A binder for this site on the anti-sigma factor antagonist from Jatrophihabitans had to cover a chemically mixed surface, where a tryptophan and several aliphatic side chains lay among arginines and aspartates. The problem was to bury the greasy parts without leaving charged groups short of partners. The binder was a nanobody, numbered here sequentially along its chain and not by an antibody scheme. None of the designs was made or assayed, so all structures and outcomes are computational predictions.

Target sequence: MTLVQTLARTTSHDAWRAAVALEGELDIANADEVRAVLVDHLDAGRRVLRVDASGVTFADAAALGMLVDAHQRCRERHGTMILVGSSARLRRTIALAGLDTVLLVDTAA

Starting nanobody: QVQLQESGGGLVQAGGSLRLSCAASGRTSSLFWIGWFRQAPGKEREFVATVILRKDITVYADFVKGRFTLSRDNAKNMVYLQMNSLKPEDTAVYYCGAQSISGRYDEDKEADYWGQGTQVTVSS

A model of the two together, with the target as the first chain:
Amino acid sequence: MTLVQTLARTTSHDAWRAAVALEGELDIANADEVRAVLVDHLDAGRRVLRVDASGVTFADAAALGMLVDAHQRCRERHGTMILVGSSARLRRTIALAGLDTVLLVDTAA
Amino acid sequence: QVQLQESGGGLVQAGGSLRLSCAASGRTSSLFWIGWFRQAPGKEREFVATVILRKDITVYADFVKGRFTLSRDNAKNMVYLQMNSLKPEDTAVYYCGAQSISGRYDEDKEADYWGQGTQVTVSS
Repeated sequence: MTLVQTLARTTSHDAWRAAVALEGELDIANADEVRAVLVDHLDAGRRVLRVDASGVTFADAAALGMLVDAHQRCRERHGTMILVGSSARLRRTIALAGLDTVLLVDTAA
Repeated sequence: QVQLQESGGGLVQAGGSLRLSCAASGRTSSLFWIGWFRQAPGKEREFVATVILRKDITVYADFVKGRFTLSRDNAKNMVYLQMNSLKPEDTAVYYCGAQSISGRYDEDKEADYWGQGTQVTVSS
């Protein structure tokens, strides 16, 4: 069975940071898998997660909750998660949910 | 196009303090992060602390445990590492490193630009 879902793919990493690309629709069906990829980097000792959201076409409440949870886990370990490349639609969704003060969002490519 | 010059290293007794400086020159407005790394003899270079410039967020390696503080002076293009409660195991050459906004992260290349390093020696 072929499913259309978000692929969370690590595009690079070293000892203190990782870059992860997200593609597709973020929702309850894939939120746990995406969170696991991000948390695995934190467990490996990485403290800066650059999450490229340029391929994200949709995010629901479960997906936003997952991103907030990942952000909080980064902060607990004295690191940060930066969401880059997000579309205007995704940024609007984040803002309407009141999460633009929680998620560190950077529009730089 | 960016040049980094470290200073402030020296010999200090355990428990003492040093302040390292990194002077950045050239096209510094293109930098994404600037930070400190160190390399002890016979060991791989390891991350110490960095600042993500657009967000002004500082990240520290776990071994720092609040002993080091990274700060900066944007007007002077200076980044500082205040090192307190120094231990002999902090003995290393300390390097300033930086990466541009357009630079590609890559496991074989920790930074786009490196300084020449400054020696810190902590005697017991």

In the starting model, binder Trp33, Phe37, Phe47 and Thr50 surrounded target Trp16. From CDR3, Gln99 and the backbone of Glu110 hydrogen-bonded to target Arg17. CDR2 covered target Val48, Thr80, Ile82 and Leu104, and binder Arg54 and Asp62 formed salt bridges with target Asp106 and Arg47, respectively. Each design was compared with the reference, meaning the best design up to that point.

The first design carried D112Y, and the predicted verdict was a greatly impaired binder. Asp112 in CDR3 had made no steady contact with the target, yet the tyrosine variant could not be placed with confidence. The contacts did not explain this, though an effect on the loop's shape was possible.

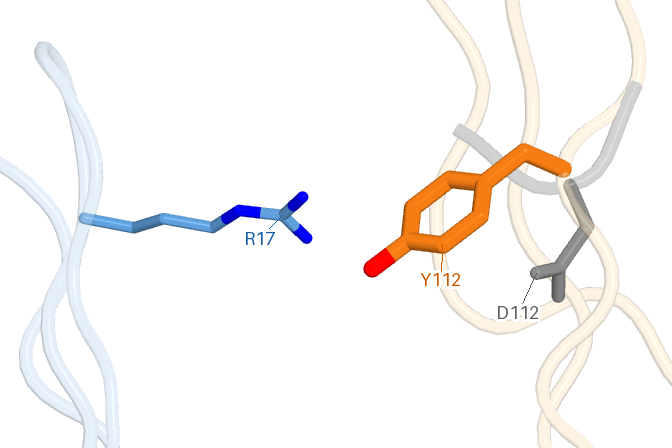
D112Y is laid onto the earlier pose near target Arg17, with the old side chain gray, the new one orange and target residues blue. Only one of the repeated predictions is pictured each time, with dashes for its possible hydrogen bonds; only those that persist from model to model count as bonds in the text.

The F32R+Y105F design was expected to bind less avidly than the reference. Phe32 in CDR1 had only grazed target Ile82, as had Tyr105 in CDR3 with target Ser12, and the double mutant had no reliable pose. Either the added positive charge or the missing hydroxyl could have been responsible.

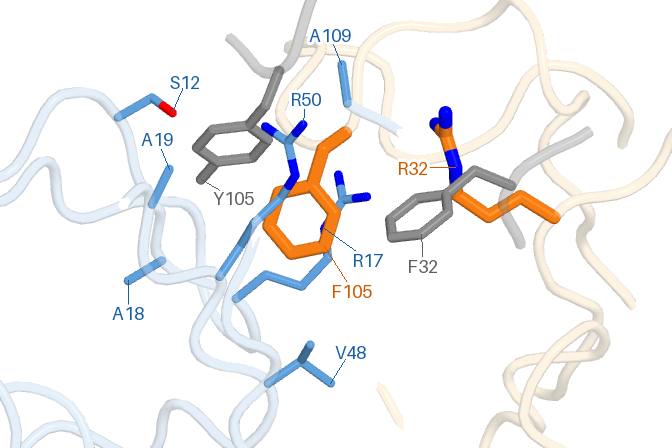
F32R+Y105F is shown with target Ser12, Arg17, Ala18, Ala19, Val48 and Arg50.

The W33Q design associated with the target more readily than the reference in the prediction. Trp33 in CDR1 had lain against target Trp16 and Arg17, whereas glutamine hydrogen-bonded to Arg17, a suitable partner for its amide oxygen. Binder Arg54 gained packing against target Asp106 and Ala108, and binder Lys55 against target Val105, while binder Val59 and Asp62 lost hold of target Arg47. The benefit may therefore have come partly from a resettling of the interface. This design became the reference.

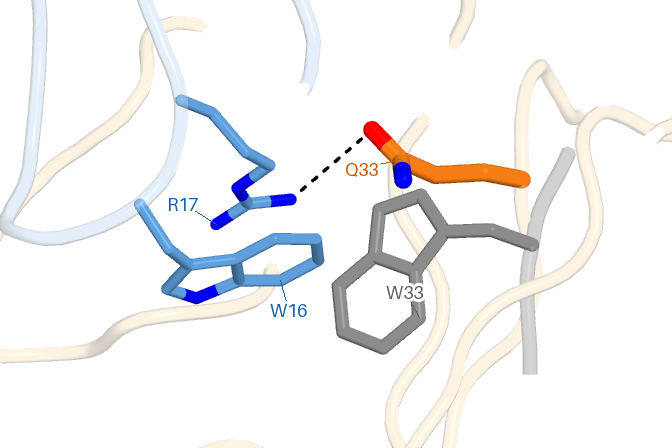
W33Q is shown beside target Trp16 and Arg17.

With E107F, the computed affinity fell steeply. Glu107 in CDR3 had rested against target Asp14, and phenylalanine left no dependable pose. Although the mutation separated no salt bridge, a bulky hydrophobic ring probably suited this polar loop of the target poorly.

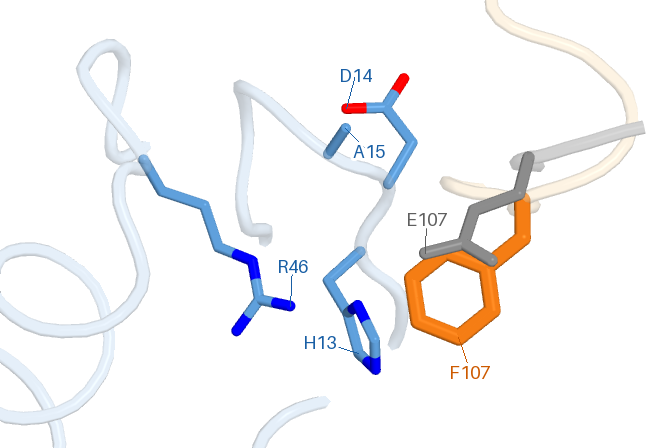
E107F is laid onto the earlier pose near target His13, Asp14 and Ala15.

For Y105N, the prediction was a much poorer binder. In the current reference, binder Tyr105 made a backbone hydrogen bond to target Ser12 and packed against Ser12, His13, Arg17, Ala18, Ala19 and Arg50. The asparagine variant could not be confidently placed, presumably because a short amide could not cover the same stretch of strand surface.

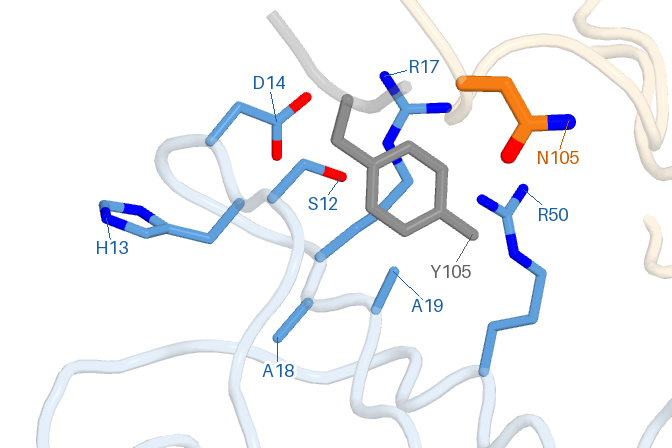
Y105N is laid onto the earlier pose among target Ser12, His13, Arg17, Ala18, Ala19 and Arg50.

The Y105K design was expected to bind far less avidly than the reference. No trustworthy pose replaced the tyrosine's broad contact. Lysine had length but no flat face, and it would have brought a positive charge near target Arg17 and Arg50.

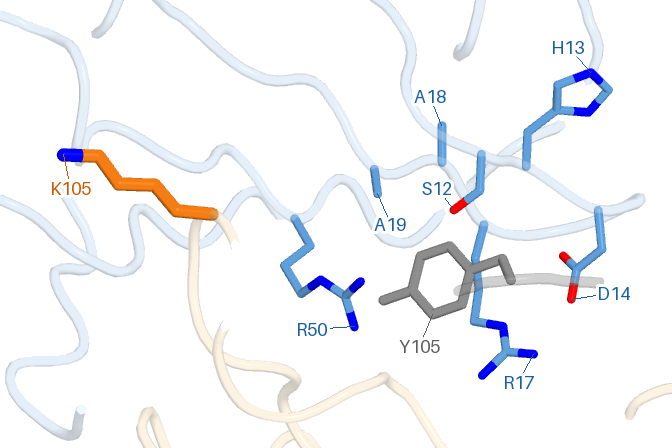
Y105K is laid onto the earlier pose among target Ser12, His13, Arg17, Ala19 and Arg50.

The T50Q+Q99E design was modelled as associating far less readily. Thr50 in CDR2 had packed against target Trp16, and Gln99 in CDR3 had hydrogen-bonded to target Arg17. Glutamate might in principle have paired with that arginine, but no convincing complex emerged. Crowding by the longer side chain at 50 was one possibility, although the two mutations were not separated.

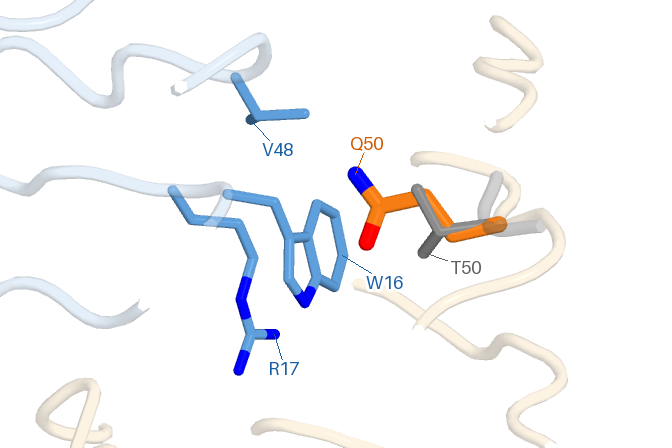
T50Q is shown with target Trp16, Arg17 and Val48.

With Y105R, the predicted affinity dropped sharply. The tyrosine's contacts around target Ala18 and Ala19 gave way to an uncertain pose. A guanidinium group is flat like a ring, but its charge was probably unwelcome between the target's arginines.

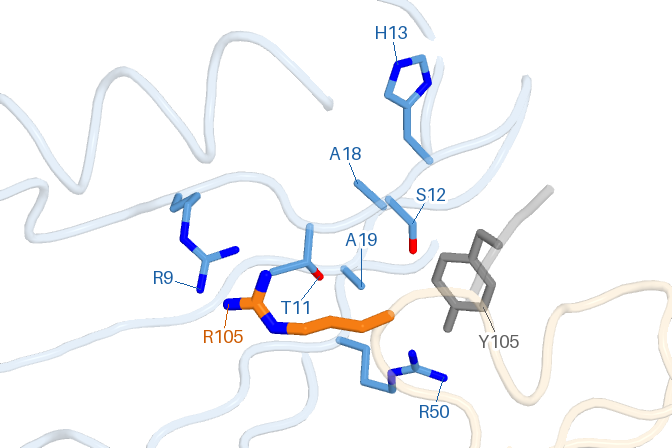
Y105R is laid onto the earlier pose near target Ser12, His13, Ala18, Ala19 and Arg50.

The computed verdict on Y105S was a severely impaired binder. Serine kept a hydroxyl but had almost none of the bulk that tyrosine had laid against the target strands, and no reliable pose was found. Positive charge alone thus could not account for the losses at this position.

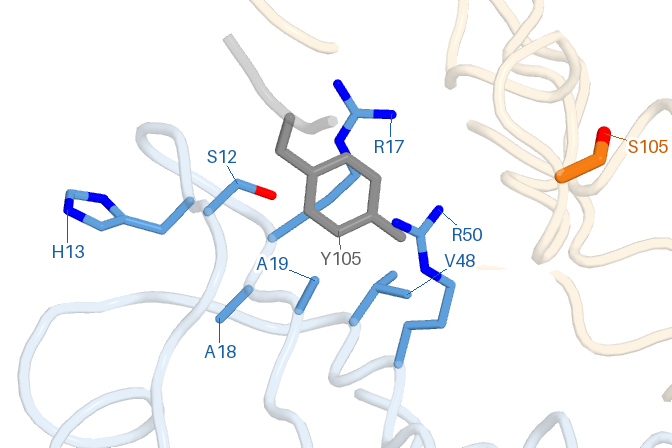
Y105S is laid onto the earlier pose among target Ser12, His13, Arg17, Ala18, Ala19 and Arg50.

The Y105I design was expected to bind less avidly than the reference. Isoleucine kept the backbone hydrogen bond to target Ser12 and the packing on Ser12, Arg17, Ala18 and Ala19, but did not reach His13 or Arg50. Binder Asp62 regained its salt bridge with target Arg47, while binder Gln33, Arg54 and Arg104 lost contacts with target Arg17, Asp106 and Thr11, respectively. The loss was milder than with the polar replacements, suggesting that hydrophobic bulk did part of the tyrosine's job.

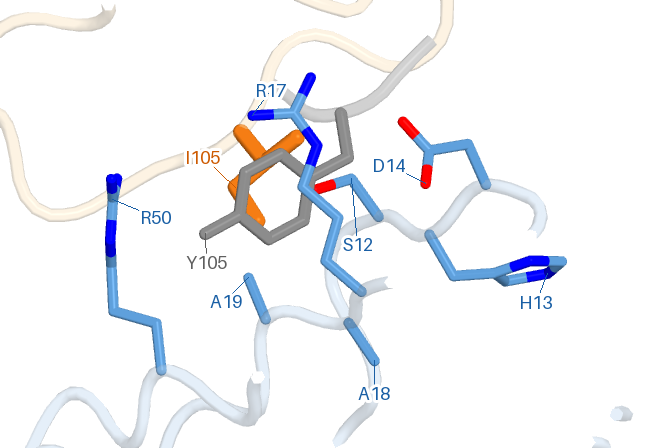
Y105I is shown with target Ser12, His13, Arg17, Ala18, Ala19 and Arg50.

The F32K+Q33E design associated far less readily in the prediction. In the reference, binder Phe32 packed against target Arg50 and Ile82, and binder Gln33 hydrogen-bonded to target Arg17. The charged pair gave no dependable pose. Lysine may have been repelled by Arg50, or glutamate may have been costly to bury near target Trp16.

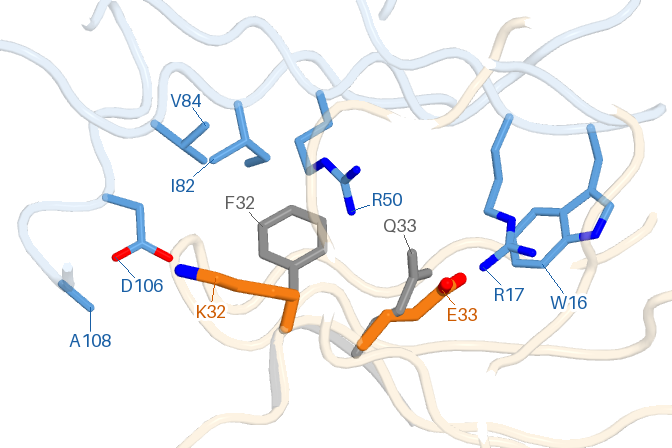
F32K+Q33E is laid onto the earlier pose near target Trp16, Arg17, Arg50 and Ile82.

With K55E, the modelled affinity fell a long way. Lys55 in CDR2 had packed against target Val105 and hydrogen-bonded to its backbone, and the glutamate variant could not be placed reliably. A carboxylate cannot donate a hydrogen bond, and it may also have been repelled by target Asp106.

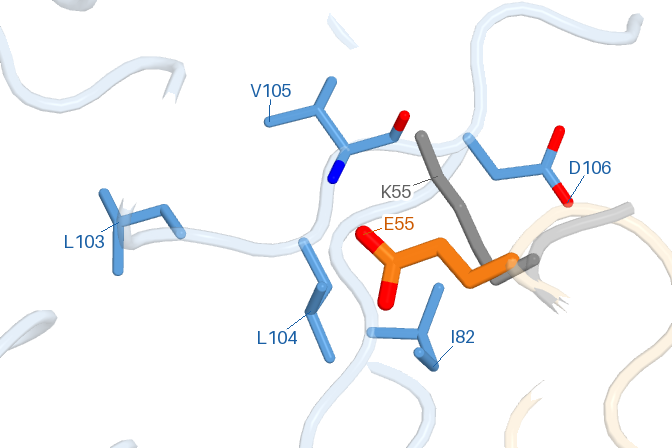
K55E is laid onto the earlier pose beside target Leu104, Val105 and Asp106.

T50Y was predicted to give a greatly impaired binder. The small threonine had fitted against target Trp16, whereas tyrosine yielded no credible pose. The space beside the indole was probably too tight for another ring.

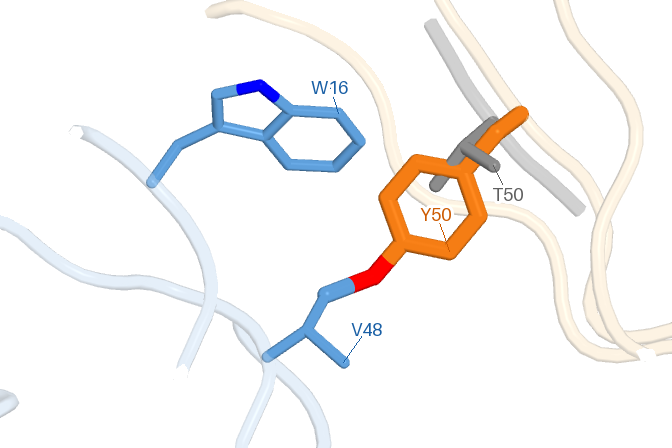
T50Y is shown with target Trp16 and Val48.

The I57V design was expected to bind more avidly than the reference. Ile57 in CDR2 had packed against target Thr80 and Leu104, and valine, one carbon smaller, kept only the Thr80 contact. The contacts did not explain the gain, though the smaller branched side chain may have fitted more easily. This design, carrying W33Q+I57V, became the reference.

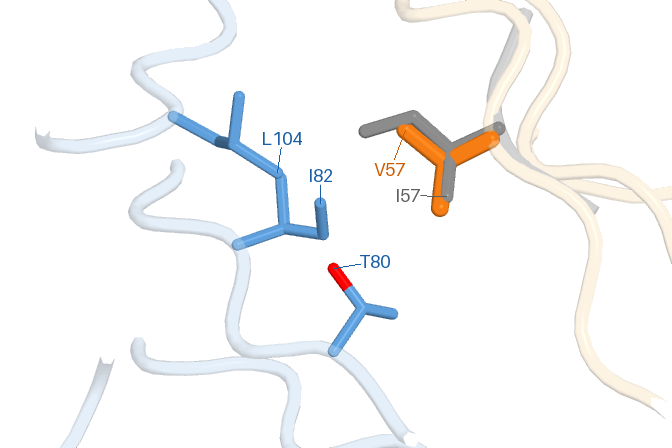
I57V is shown with target Thr80, Ile82 and Leu104.

The K55Y design was computed to associate about as readily as the reference. Tyrosine preserved the hydrogen bond to the backbone of target Val105 and packed against Leu104 in place of Val105, so a positive charge seemed dispensable here. Binder Thr58, Val59 and Tyr60 gained contacts with target Arg75, Arg47 and His78, while binder Phe32, Gln33 and Arg54 lost theirs with target Arg50, Arg17 and Ala108. These changes apparently balanced, and Lys55 was retained.

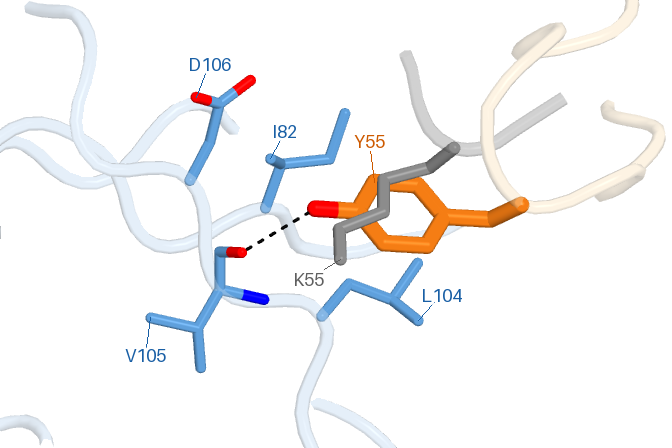
K55Y is shown beside target Ile82, Leu104, Val105 and Asp106.

With F32E+Q33W, the predicted affinity rose greatly. Glu32 gave up the phenylalanine's packing on target Arg50 and Ile82 and made no steady contact, while the restored Trp33 traded the hydrogen bond to target Arg17 for packing on Trp16. Binder Phe47 gained contact with target Arg47, and binder Tyr60 formed a backbone-to-backbone hydrogen bond with target His78. Binder Lys55 shifted its packing from target Val105 to Asp106, and binder Ile101 lost a backbone hydrogen bond to target Arg50.

An acidic residue may have suited the arginine-rich surroundings, but neither mutation could be credited alone. Glutamine had earlier outperformed tryptophan at 33, so that preference seemed to depend on context. This design became the reference.

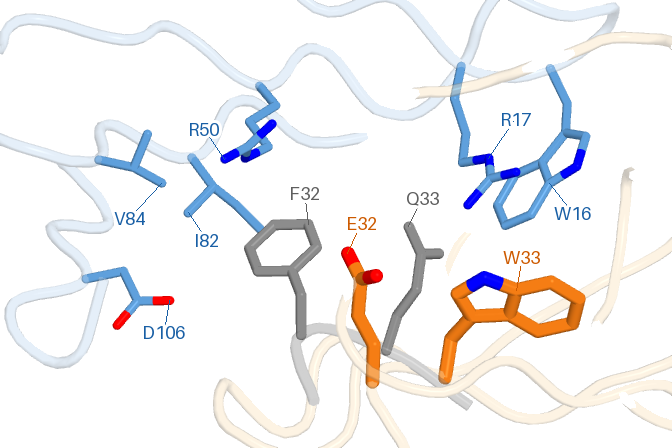
F32E+Q33W is shown with target Trp16, Arg17, Arg50 and Ile82.

For T50S+Y105N, the predicted verdict was a much weaker binder. Ser50 still packed against target Trp16. Asn105 kept the backbone hydrogen bond to target Ser12 but lost all of the tyrosine's packing, and binder Phe47 lost contact with target Arg47. Since Y105N alone had been very damaging in an earlier reference, it was the likelier cause.

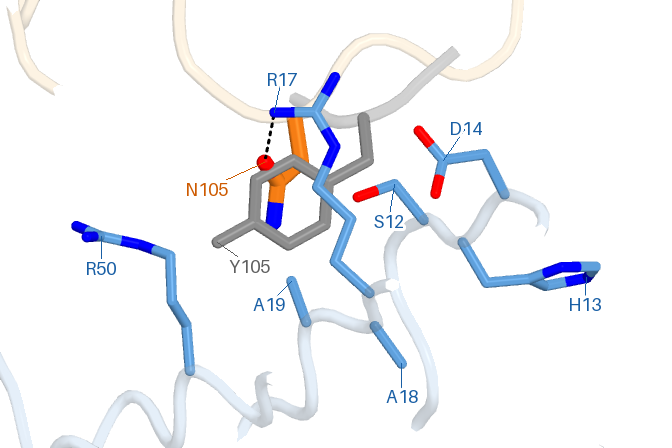
Y105N is shown with target Ser12, His13, Arg17, Ala18, Ala19 and Arg50.

The best design overall was the one obtained with F32E+Q33W, which differed from the start only by F32E+I57V because position 33 had returned to tryptophan. Its interface was modelled with confidence, and it was predicted to bind far better than the starting nanobody.

Final nanobody: QVQLQESGGGLVQAGGSLRLSCAASGRTSSLEWIGWFRQAPGKEREFVATVILRKDVTVYADFVKGRFTLSRDNAKNMVYLQMNSLKPEDTAVYYCGAQSISGRYDEDKEADYWGQGTQVTVSS

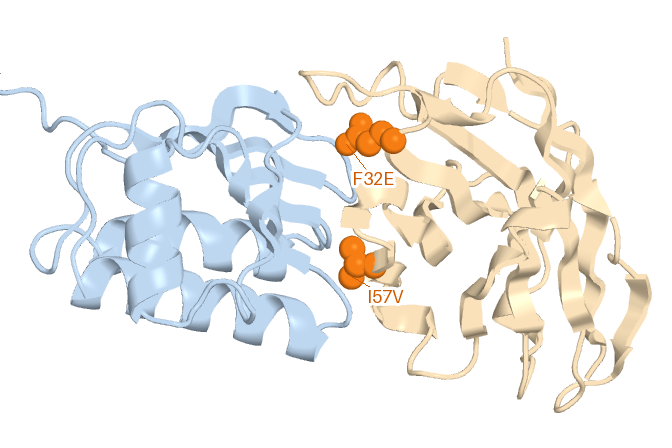
The whole final complex is shown with the target pale blue, the binder pale orange and the side chains changed by F32E+I57V as orange spheres.

Taken together, the predictions favored a binder that enclosed target Trp16 with aromatic residues at 33, 37 and 47, a small one at 50 and valine at 59. They favored tyrosine at 105, spread across the target strands, with binder Gln99 and the Glu110 backbone holding target Arg17. In CDR2 they favored valine over isoleucine at 57 and a hydrogen-bond donor, lysine or tyrosine, at 55. The best model also paired binder Arg54 with target Asp106 and binder Asp62 with target Arg47 and Arg77, and it combined glutamate at 32 with tryptophan at 33.

The predictions disfavored small polar or positively charged residues at 105 and, less severely, isoleucine there. They also weighed against glutamate at 55 and aromatic rings at 50, 107 and 112. Positive charge at 32 was suspect, though it was only ever tried alongside another mutation.